Walking a Nanobody across Sphingomonas Lysozyme, One Round at a Time

The target is a lysozyme from Sphingomonas, and the sequence used here may be only one domain of it. Lysozymes are enzymes that cut bacterial cell walls. The binder is a nanobody of 115 residues, numbered sequentially along the chain. Nothing here is measured: the structures are predicted, and each verdict on binding is computed from those models and how their interfaces score.

Target sequence: MGGLTQWEGKKNVGYLDIVGIPTACVGDTNNVVVGKFYSDAECRARLEQQAIVHVSEVKRCTPSIGGGQLVAAGLLAYNIGGAAYCKSTVDRMFDAGKIRAGCDAFRMWNKAGGKVVRGLVNRREFERTLCLQGIPASTGR

Starting binder sequence: QVQLQESGGGLVQPGGSLRLSCAASGSISGLESVGWYRQPPGKQREWVATINAFGRLHYADSVKGRFAISRDNAKNTVYLQMNDLKPEDTAVYYCNALENGRRSWGQGTQVTVSS

Here is the predicted structure of the unmutated complex.
């Protein structure tokens, strides 16, 4: 569960991080073997499992989303908190059926201590990209 | 880069409690995360707990329910309250901060749980 508390980018091969913790994919430390290849599909599955921790909070505020939007929103809620997610522009846009605008609004969560933080900017772009790649067929317009 | 200094380590009996402090050289409110890692004797350093920029708390399964991380932004200090300590909690405890994708580490403080 600690793999997503600290953004470190995506790595398809298991490695030891700077302090010797086996790590892979998007900061995942669960059952990681150093040197083992983890496909994009496996990294996606591991990411989705981490997002499930907050799926109930997301579904309560944003019942209409699924697929990549749900995974991305779960990751956002994991990082910023379910209460903050439920009050966010992201939730409001999704509730209004504006899926792309909702995904774009992830970018608004890029500050710590009142200042834009590059690590958060990068994390939000990753989450936004995941959100956009999972646009449901019903919103393909 | 922020500089970190741990304190509060020591010798404690099983079942006891200890509070670690991590003093930062600058503001901790702007950091992506601040947390604790530990290195048991003869083992790799392992993650313990993190508090992130949004106030979210996360814990390793081995310490969940026994340890509590907190922070005081006005004092630029992060705390680890350790309760119901066990011999397997014996380790050097390191404070860590993530700032713009780069990690800063303290020097470490020894915690020994032994009768």
């Amino acid at each position: 569960m600690g793999g997503l508390t600290q953004w470190e980018g995506k790595k398809n091969v298991g490695y030891l991080d700077i302090v010797g913790i086996p790590t892979a994919c998007v900061g995942d430390t669960n059952n990681v073997v150093v040197g083992k290849f983890y496909s994009d599909a496996e990294c996606r599955a591991r990411l989705e499992q981490q997002a499930i921790v907050h799926v109930s909070e997301v579904k309560r505020c944003t019942p209409s989303i699924g697929g990549g939007q749900l995974v991305a929103a779960g990751l956002l809620a994991y990082n910023i908190g379910g209460a903050a997610y439920c009050k966010s522009t992201v939730d409001r846009m999704f509730d209004a059926g504006k899926i792309r605008a909702g995904c774009d609004a992830f970018r608004m969560w890029n500050k710590a201590g009142g200042k834009v933080v590059r690590g958060l900017v990068n994390r939000r772009e990753f989450e936004r990209t995941l959100c956009l790649q999972g646009i449901p067929a019903s919103t393909g317009r | 880069q922020v500089q970190l200094q741990e304190s509060g380590g020591g010798l404690v009996q099983p079942g006891g409690s200890l509070r670690l402090s991590c003093a930062a050289s600058g503001s901790i409110s702007g950091l992506e995360s601040v947390g604790w890692y530990r290195q048991p004797p003869g083992k790799q350093r392992e993650w313990v707990a993190t508090i992130n920029a949004f106030g979210r708390l996360h814990y390793a399964d081995s310490v969940k329910g026994r340890f509590a991380i907190s922070r005081d932004n006005a004092k630029n200090t992060v705390y680890l309250q350790m309760n119901d300590l066990k011999p397997e909690d014996t380790a050097v405890y390191y404070c860590n901060a993530l700032e713009n994708g780069r990690r800063s580490w303290g020097q470490g403080t020894q915690v020994t749980v032994s009768s």

In the starting model, the second binding loop, CDR2, does much of the work. Binder Phe54 lies against target Asn79, Ile80, Trp109 and Leu120. Beside it, the side chain of binder Asn52 hydrogen-bonds to the backbone of target Asn79, and binder Ala53 sits against target Ala112. Binder Arg56 hydrogen-bonds to target His54 and lies along target Ile80 and Gly81, while binder His58 rests on target Tyr78. In CDR1, binder Ser29 shares a backbone-to-backbone hydrogen bond with target Gly113, and binder Glu32 touches target Val117 and Gly119. Framework residues Tyr37 and Arg45 meet target Ile21 and Val19. CDR3 adds less, mainly Leu98 and Arg103 against target Gln6.

Each round below modifies the current lead, which is the best design so far, and is compared with it.

In the first round, it is through G30V/H58R that the binder is modified, and its predicted affinity for the target rises. Both swaps are carried forward. Residue 30 is in CDR1 and has only light contact with target Ala112, Gly113 and Val117; as valine it also grazes target Lys115. Residue 58, at the end of CDR2, rests on target Tyr78 as histidine, and as arginine it adds a hydrogen bond to that tyrosine. The longer, charged side chain plausibly helps, but the two swaps came together, so neither can be credited alone.

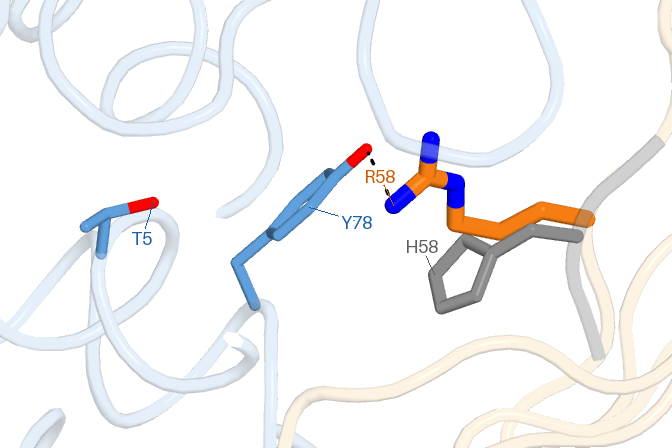
H58R beside target residues Thr5 and Tyr78, with the old side chain in gray, the new one in orange and the target in blue. Here and below, any dashes link polar atoms that lie close in one sampled model; some don't hold up in repeat predictions, and the text doesn't count them.

Next comes A53L/N100H vs. the current lead: much weaker, by prediction. The lead stays as it was. Ala53 is a small CDR2 residue lightly touching target Ala112, and Asn100 is a CDR3 residue grazing target Val117 and Arg118. The model finds no reliable placement for the double variant, so its new contacts cannot be read. Leucine and histidine are both bulkier than what they replace, which may be the trouble, though the pair cannot be separated.

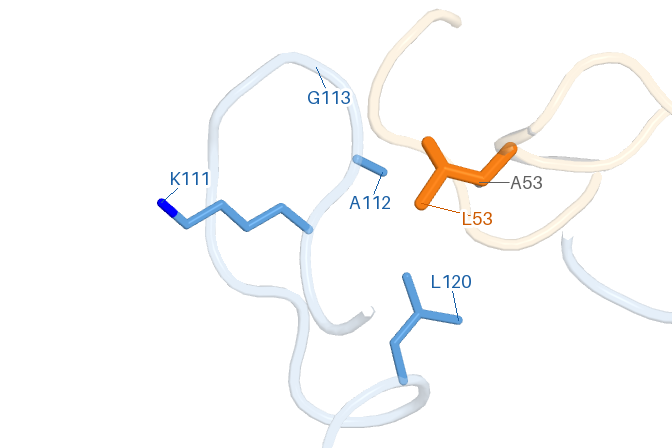
A53L laid onto the earlier design's pose, near target residues Lys111, Ala112, Gly113 and Leu120.

In the following round, F54I greatly weakens predicted binding to the target, and the lead is unchanged. Phe54 is the CDR2 residue whose ring lies against target Asn79, Ile80, Trp109 and Leu120. Isoleucine is also hydrophobic, yet the variant has no dependable modelled interface. A likely reason is that a branched aliphatic side chain cannot replace the broad, flat surface of an aromatic ring.

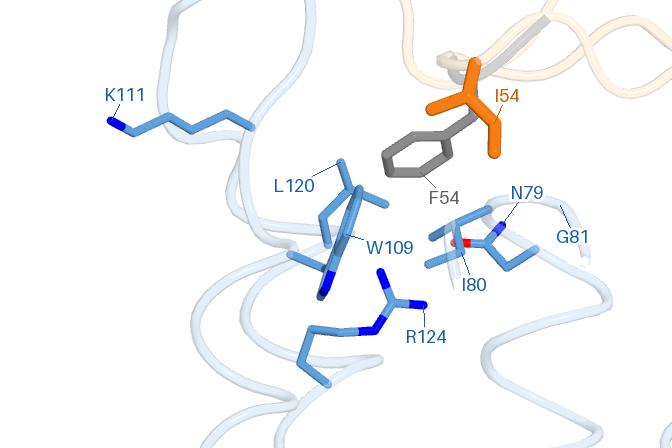
F54I laid onto the earlier design's pose, among target residues Asn79, Ile80, Trp109 and Leu120.

The affinity class predicted for R102S: unaltered. The swap is not carried forward. Arg102, in CDR3, only brushes target Ile18 in the lead, and Ser102 has no steady contact with the target at all. The arginine probably contributes little here, so there is little to lose by shortening it.

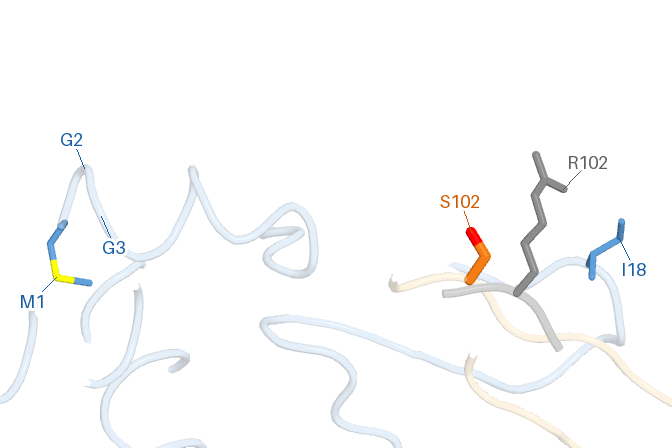
R102S near target residues Met1, Gly2, Gly3 and Ile18.

A quick pass on A53V: it seems to hurt binding, by a clear margin in the prediction, and alanine stays. Taken alone, the contact at this CDR2 position looks improved, since Val53 rests more firmly on target Ala112 than Ala53 does. But the whole pose shifts, and framework residue Tyr37 loses its contact with target Ile21. The extra bulk may be what pushes the binder out of its better position. A local gain can cost more elsewhere.

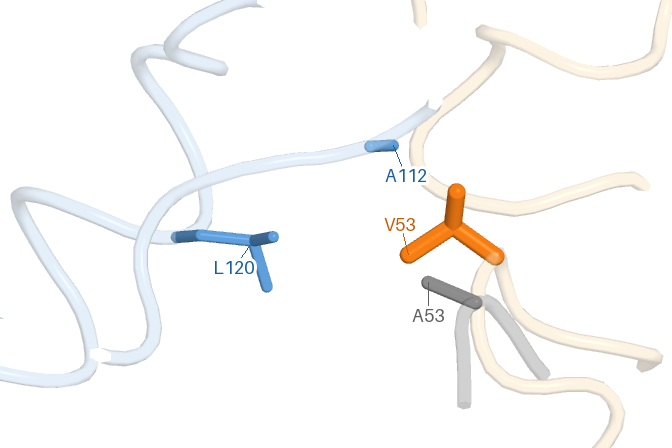
A53V beside target residues Ala112 and Leu120.

It is through R56K/N100F that the binder is modified in this round, and its predicted affinity falls sharply. The lead stands. In it, Arg56 of CDR2 hydrogen-bonds to target His54 and lies along target Ile80 and Gly81, while Asn100 of CDR3 grazes target Val117 and Arg118. Lysine keeps the positive charge, and phenylalanine puts a large ring where a small polar side chain was. With no trustworthy pose for the variant, the contacts do not show which swap does the damage.

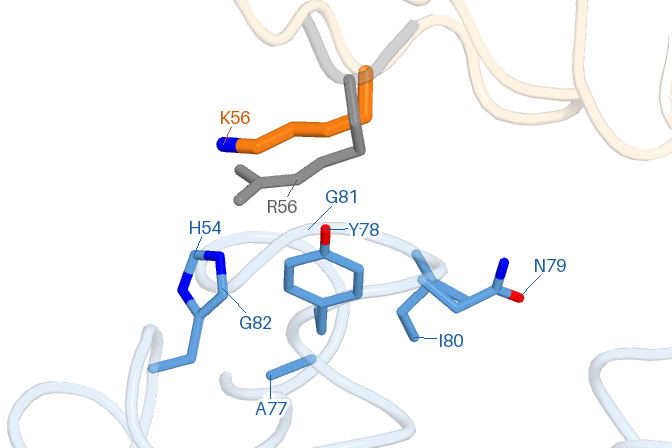
R56K among target residues His54, Asn79, Ile80 and Gly81.

F54H/R58V vs. the current lead: far weaker, as modelled. Neither swap is kept. Phe54 is again the ring against target Asn79, Ile80, Trp109 and Leu120, and Arg58 is the residue that hydrogen-bonds to target Tyr78 and rests on it. Histidine is still aromatic but smaller and more polar, and valine cannot form a side-chain hydrogen bond. Either loss could matter. The model offers no confident interface from which to tell them apart.

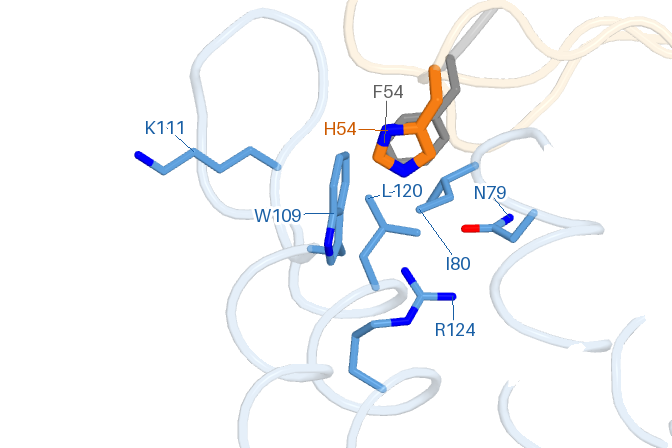
F54H among target residues Asn79, Ile80, Trp109 and Leu120.

Now a single swap at the same ring: F54L strongly weakens binding to the target, according to the prediction, and phenylalanine remains. Leucine is hydrophobic and fairly large, but it is not aromatic. Once more the contacts to target Asn79, Ile80, Trp109 and Leu120 cannot be recovered in a dependable pose. As with isoleucine, the missing ring is the likeliest explanation.

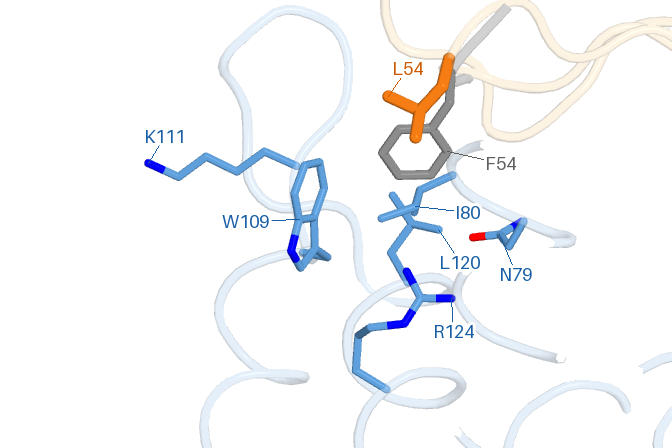
F54L laid onto the earlier design's pose, among target residues Asn79, Ile80, Trp109 and Leu120.

The predicted affinity class for R56I: improved. The swap joins the lead. Arg56 gives up its hydrogen bond to target His54, while Ile56 still rests on target Ile80 and Gly81. On paper a contact has been lost, yet the design ranks better. A plausible reason is that a hydrophobic side chain suits the greasy surface of Ile80 better than a charged one.

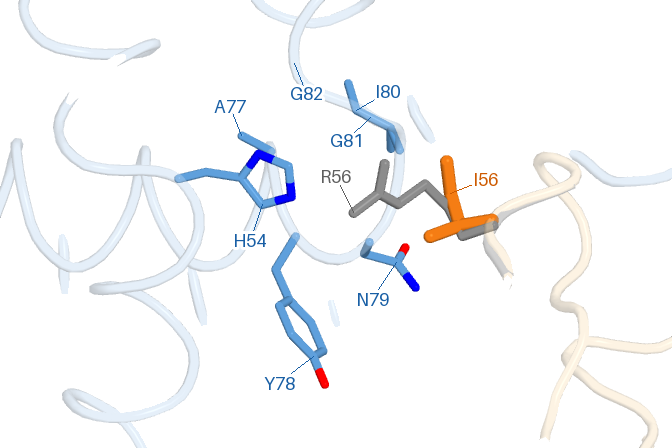
R56I among target residues His54, Ile80 and Gly81.

A quick pass on N52A: it seems to hurt binding badly, again as a computed result, and asparagine stays. In the lead, the side chain of Asn52 in CDR2 hydrogen-bonds to the backbone of target Asn79. Alanine has no polar group with which to do this, and the variant is left without a believable pose. Because this swap was made alone, the large predicted loss can be assigned to it.

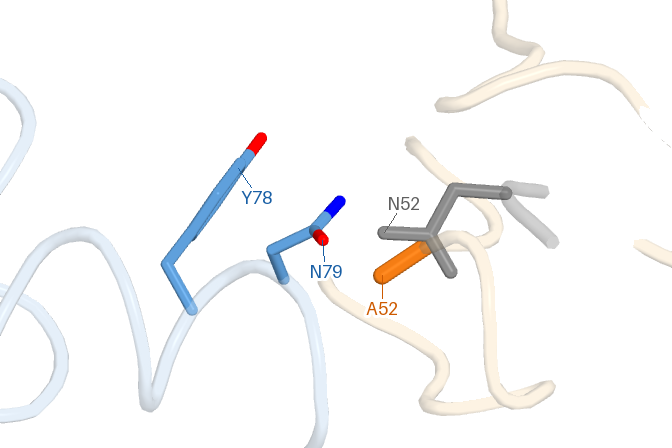
N52A beside target residues Tyr78 and Asn79.

It is through S29A/G101E that the binder is modified next, and its predicted affinity rises. Both swaps are carried forward. At position 29 in CDR1, the hydrogen bond to target Gly113 runs backbone to backbone, so it survives the change of side chain. At position 101 in CDR3, glycine had no steady contact. Glu101 forms a salt bridge with target Arg118, hydrogen-bonds to target Asn122 and touches target Gly119. Framework residue Arg45 loses a contact with target Ile21. The opposite charges of Glu101 and Arg118 probably help, though the pair was not tested separately.

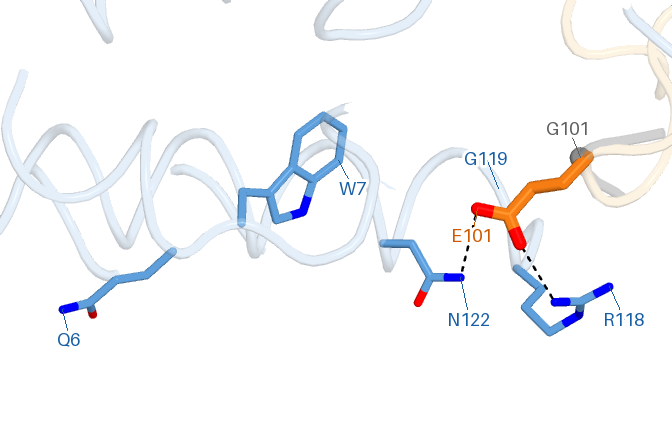
G101E near target residues Arg118, Gly119 and Asn122.

I56F/R58I vs. the current lead: much weaker in the prediction, and both are dropped. Ile56 lies on target Ile80 and Gly81. Arg58 now hydrogen-bonds to target His54 and to the backbone of target Tyr78, and also rests on that tyrosine. Phenylalanine is larger than isoleucine, and isoleucine at 58 cannot make arginine's hydrogen bonds. Both are possible causes, but no reliable interface is modelled, so the blame stays shared.

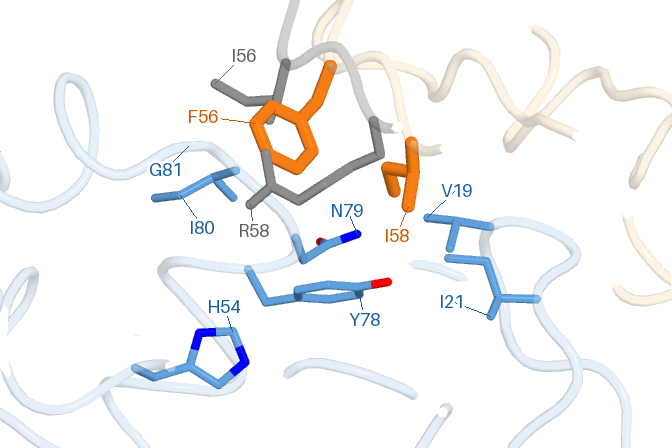
I56F and R58I among target residues His54, Tyr78, Ile80 and Gly81.

In this round, A29V/E101N weakens predicted binding to the target, plainly rather than drastically. The lead is kept. Val29 retains the backbone hydrogen bond to target Gly113 and adds some contact with it, and Arg45 regains target Ile21. In CDR3, however, Asn101 loses the salt bridge to target Arg118 and only skims target Gly119 and Asn122. Asparagine carries no charge, so the lost salt bridge is a reasonable suspect, although A29V changed at the same time.

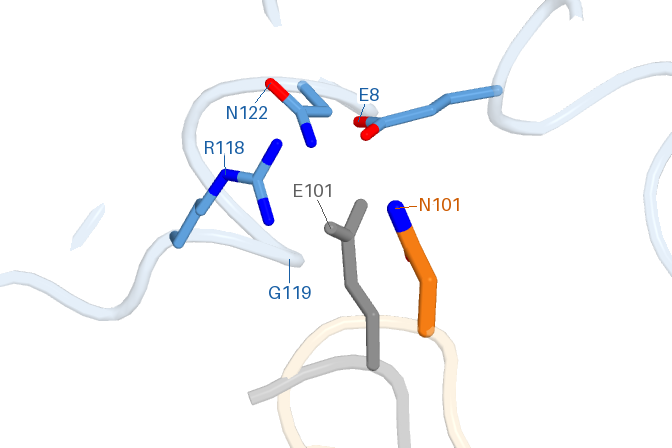
E101N near target residues Arg118, Gly119 and Asn122.

The predicted affinity class for F54V/R58F: severely compromised. The lead does not change. Valine is much smaller than the phenylalanine that meets target Asn79, Ile80, Trp109 and Leu120. Phenylalanine at 58 brings a ring but cannot hydrogen-bond through its side chain to target His54 or the backbone of target Tyr78. With no dependable pose, this pair alone does not show which change matters more.

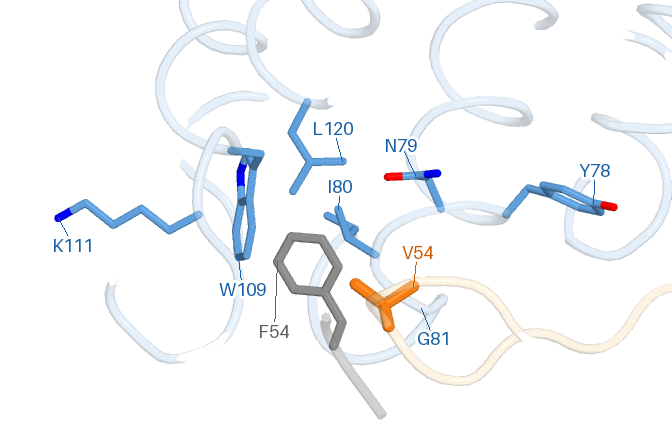
F54V among target residues Asn79, Ile80, Trp109 and Leu120.

A quick pass on F54V by itself: it seems to hurt binding badly, as predicted, and phenylalanine stays. Arg58 is untouched here, so the valine is enough on its own to bring a large predicted loss. Its small, non-aromatic side chain probably cannot cover the surface that Phe54 covers. What R58F added in the previous round remains unknown.

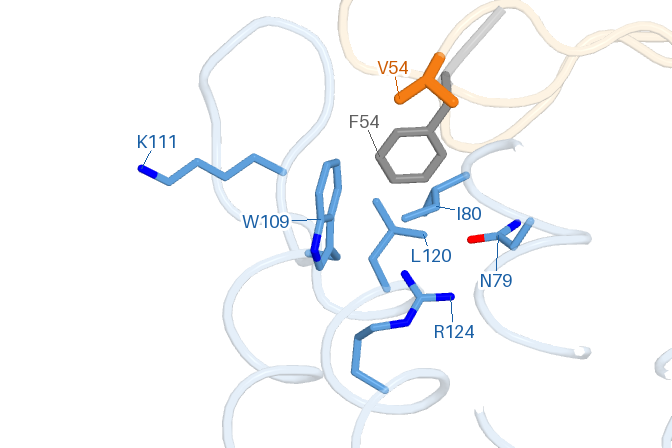
F54V laid onto the earlier design's pose, among target residues Asn79, Ile80, Trp109 and Leu120.

The rounds end here, and the current lead is the overall best. It carries S29A, G30V, R56I, H58R and G101E, and it ranks far better than the starting design by prediction, with moderate confidence in its modelled interface.

Final binder sequence: QVQLQESGGGLVQPGGSLRLSCAASGSIAVLESVGWYRQPPGKQREWVATINAFGILRYADSVKGRFAISRDNAKNTVYLQMNDLKPEDTAVYYCNALENERRSWGQGTQVTVSS

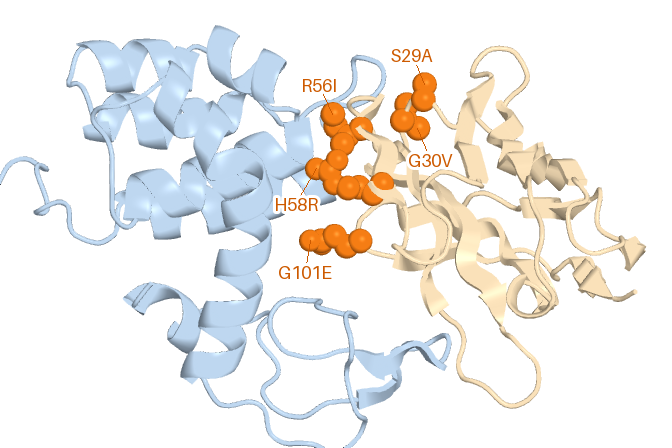
The whole final complex, with the target in pale blue, the binder in pale orange and the side chains that differ from the start as orange spheres.

What does this target want from a binder? The predictions favor a CDR2 centred on Phe54, set against target Asn79, Ile80, Trp109 and Leu120. Isoleucine, leucine and valine each fail there alone, so an aromatic ring seems to be needed; histidine was tried only alongside another swap. They also favor Asn52, whose side chain reaches the backbone of target Asn79, and a small residue at 53, where valine alone does worse.

At 56, isoleucine against target Ile80 and Gly81 is preferred to arginine. Lysine and phenylalanine appeared only in failing pairs, so their own effects are uncertain. At 58, arginine is favored for its hydrogen bonds to target His54 and Tyr78, but every test of that position included a second swap. The same caution applies to Glu101, whose negative charge suits target Arg118. At 29, the backbone makes the hydrogen bond to target Gly113, so the side chain may matter less.

The things to avoid, on these predictions, are trimming the ring at 54, removing the polar group at 52 and adding bulk at 53. Position 100 calls for care too, since both of its swaps sat in pairs that fell sharply.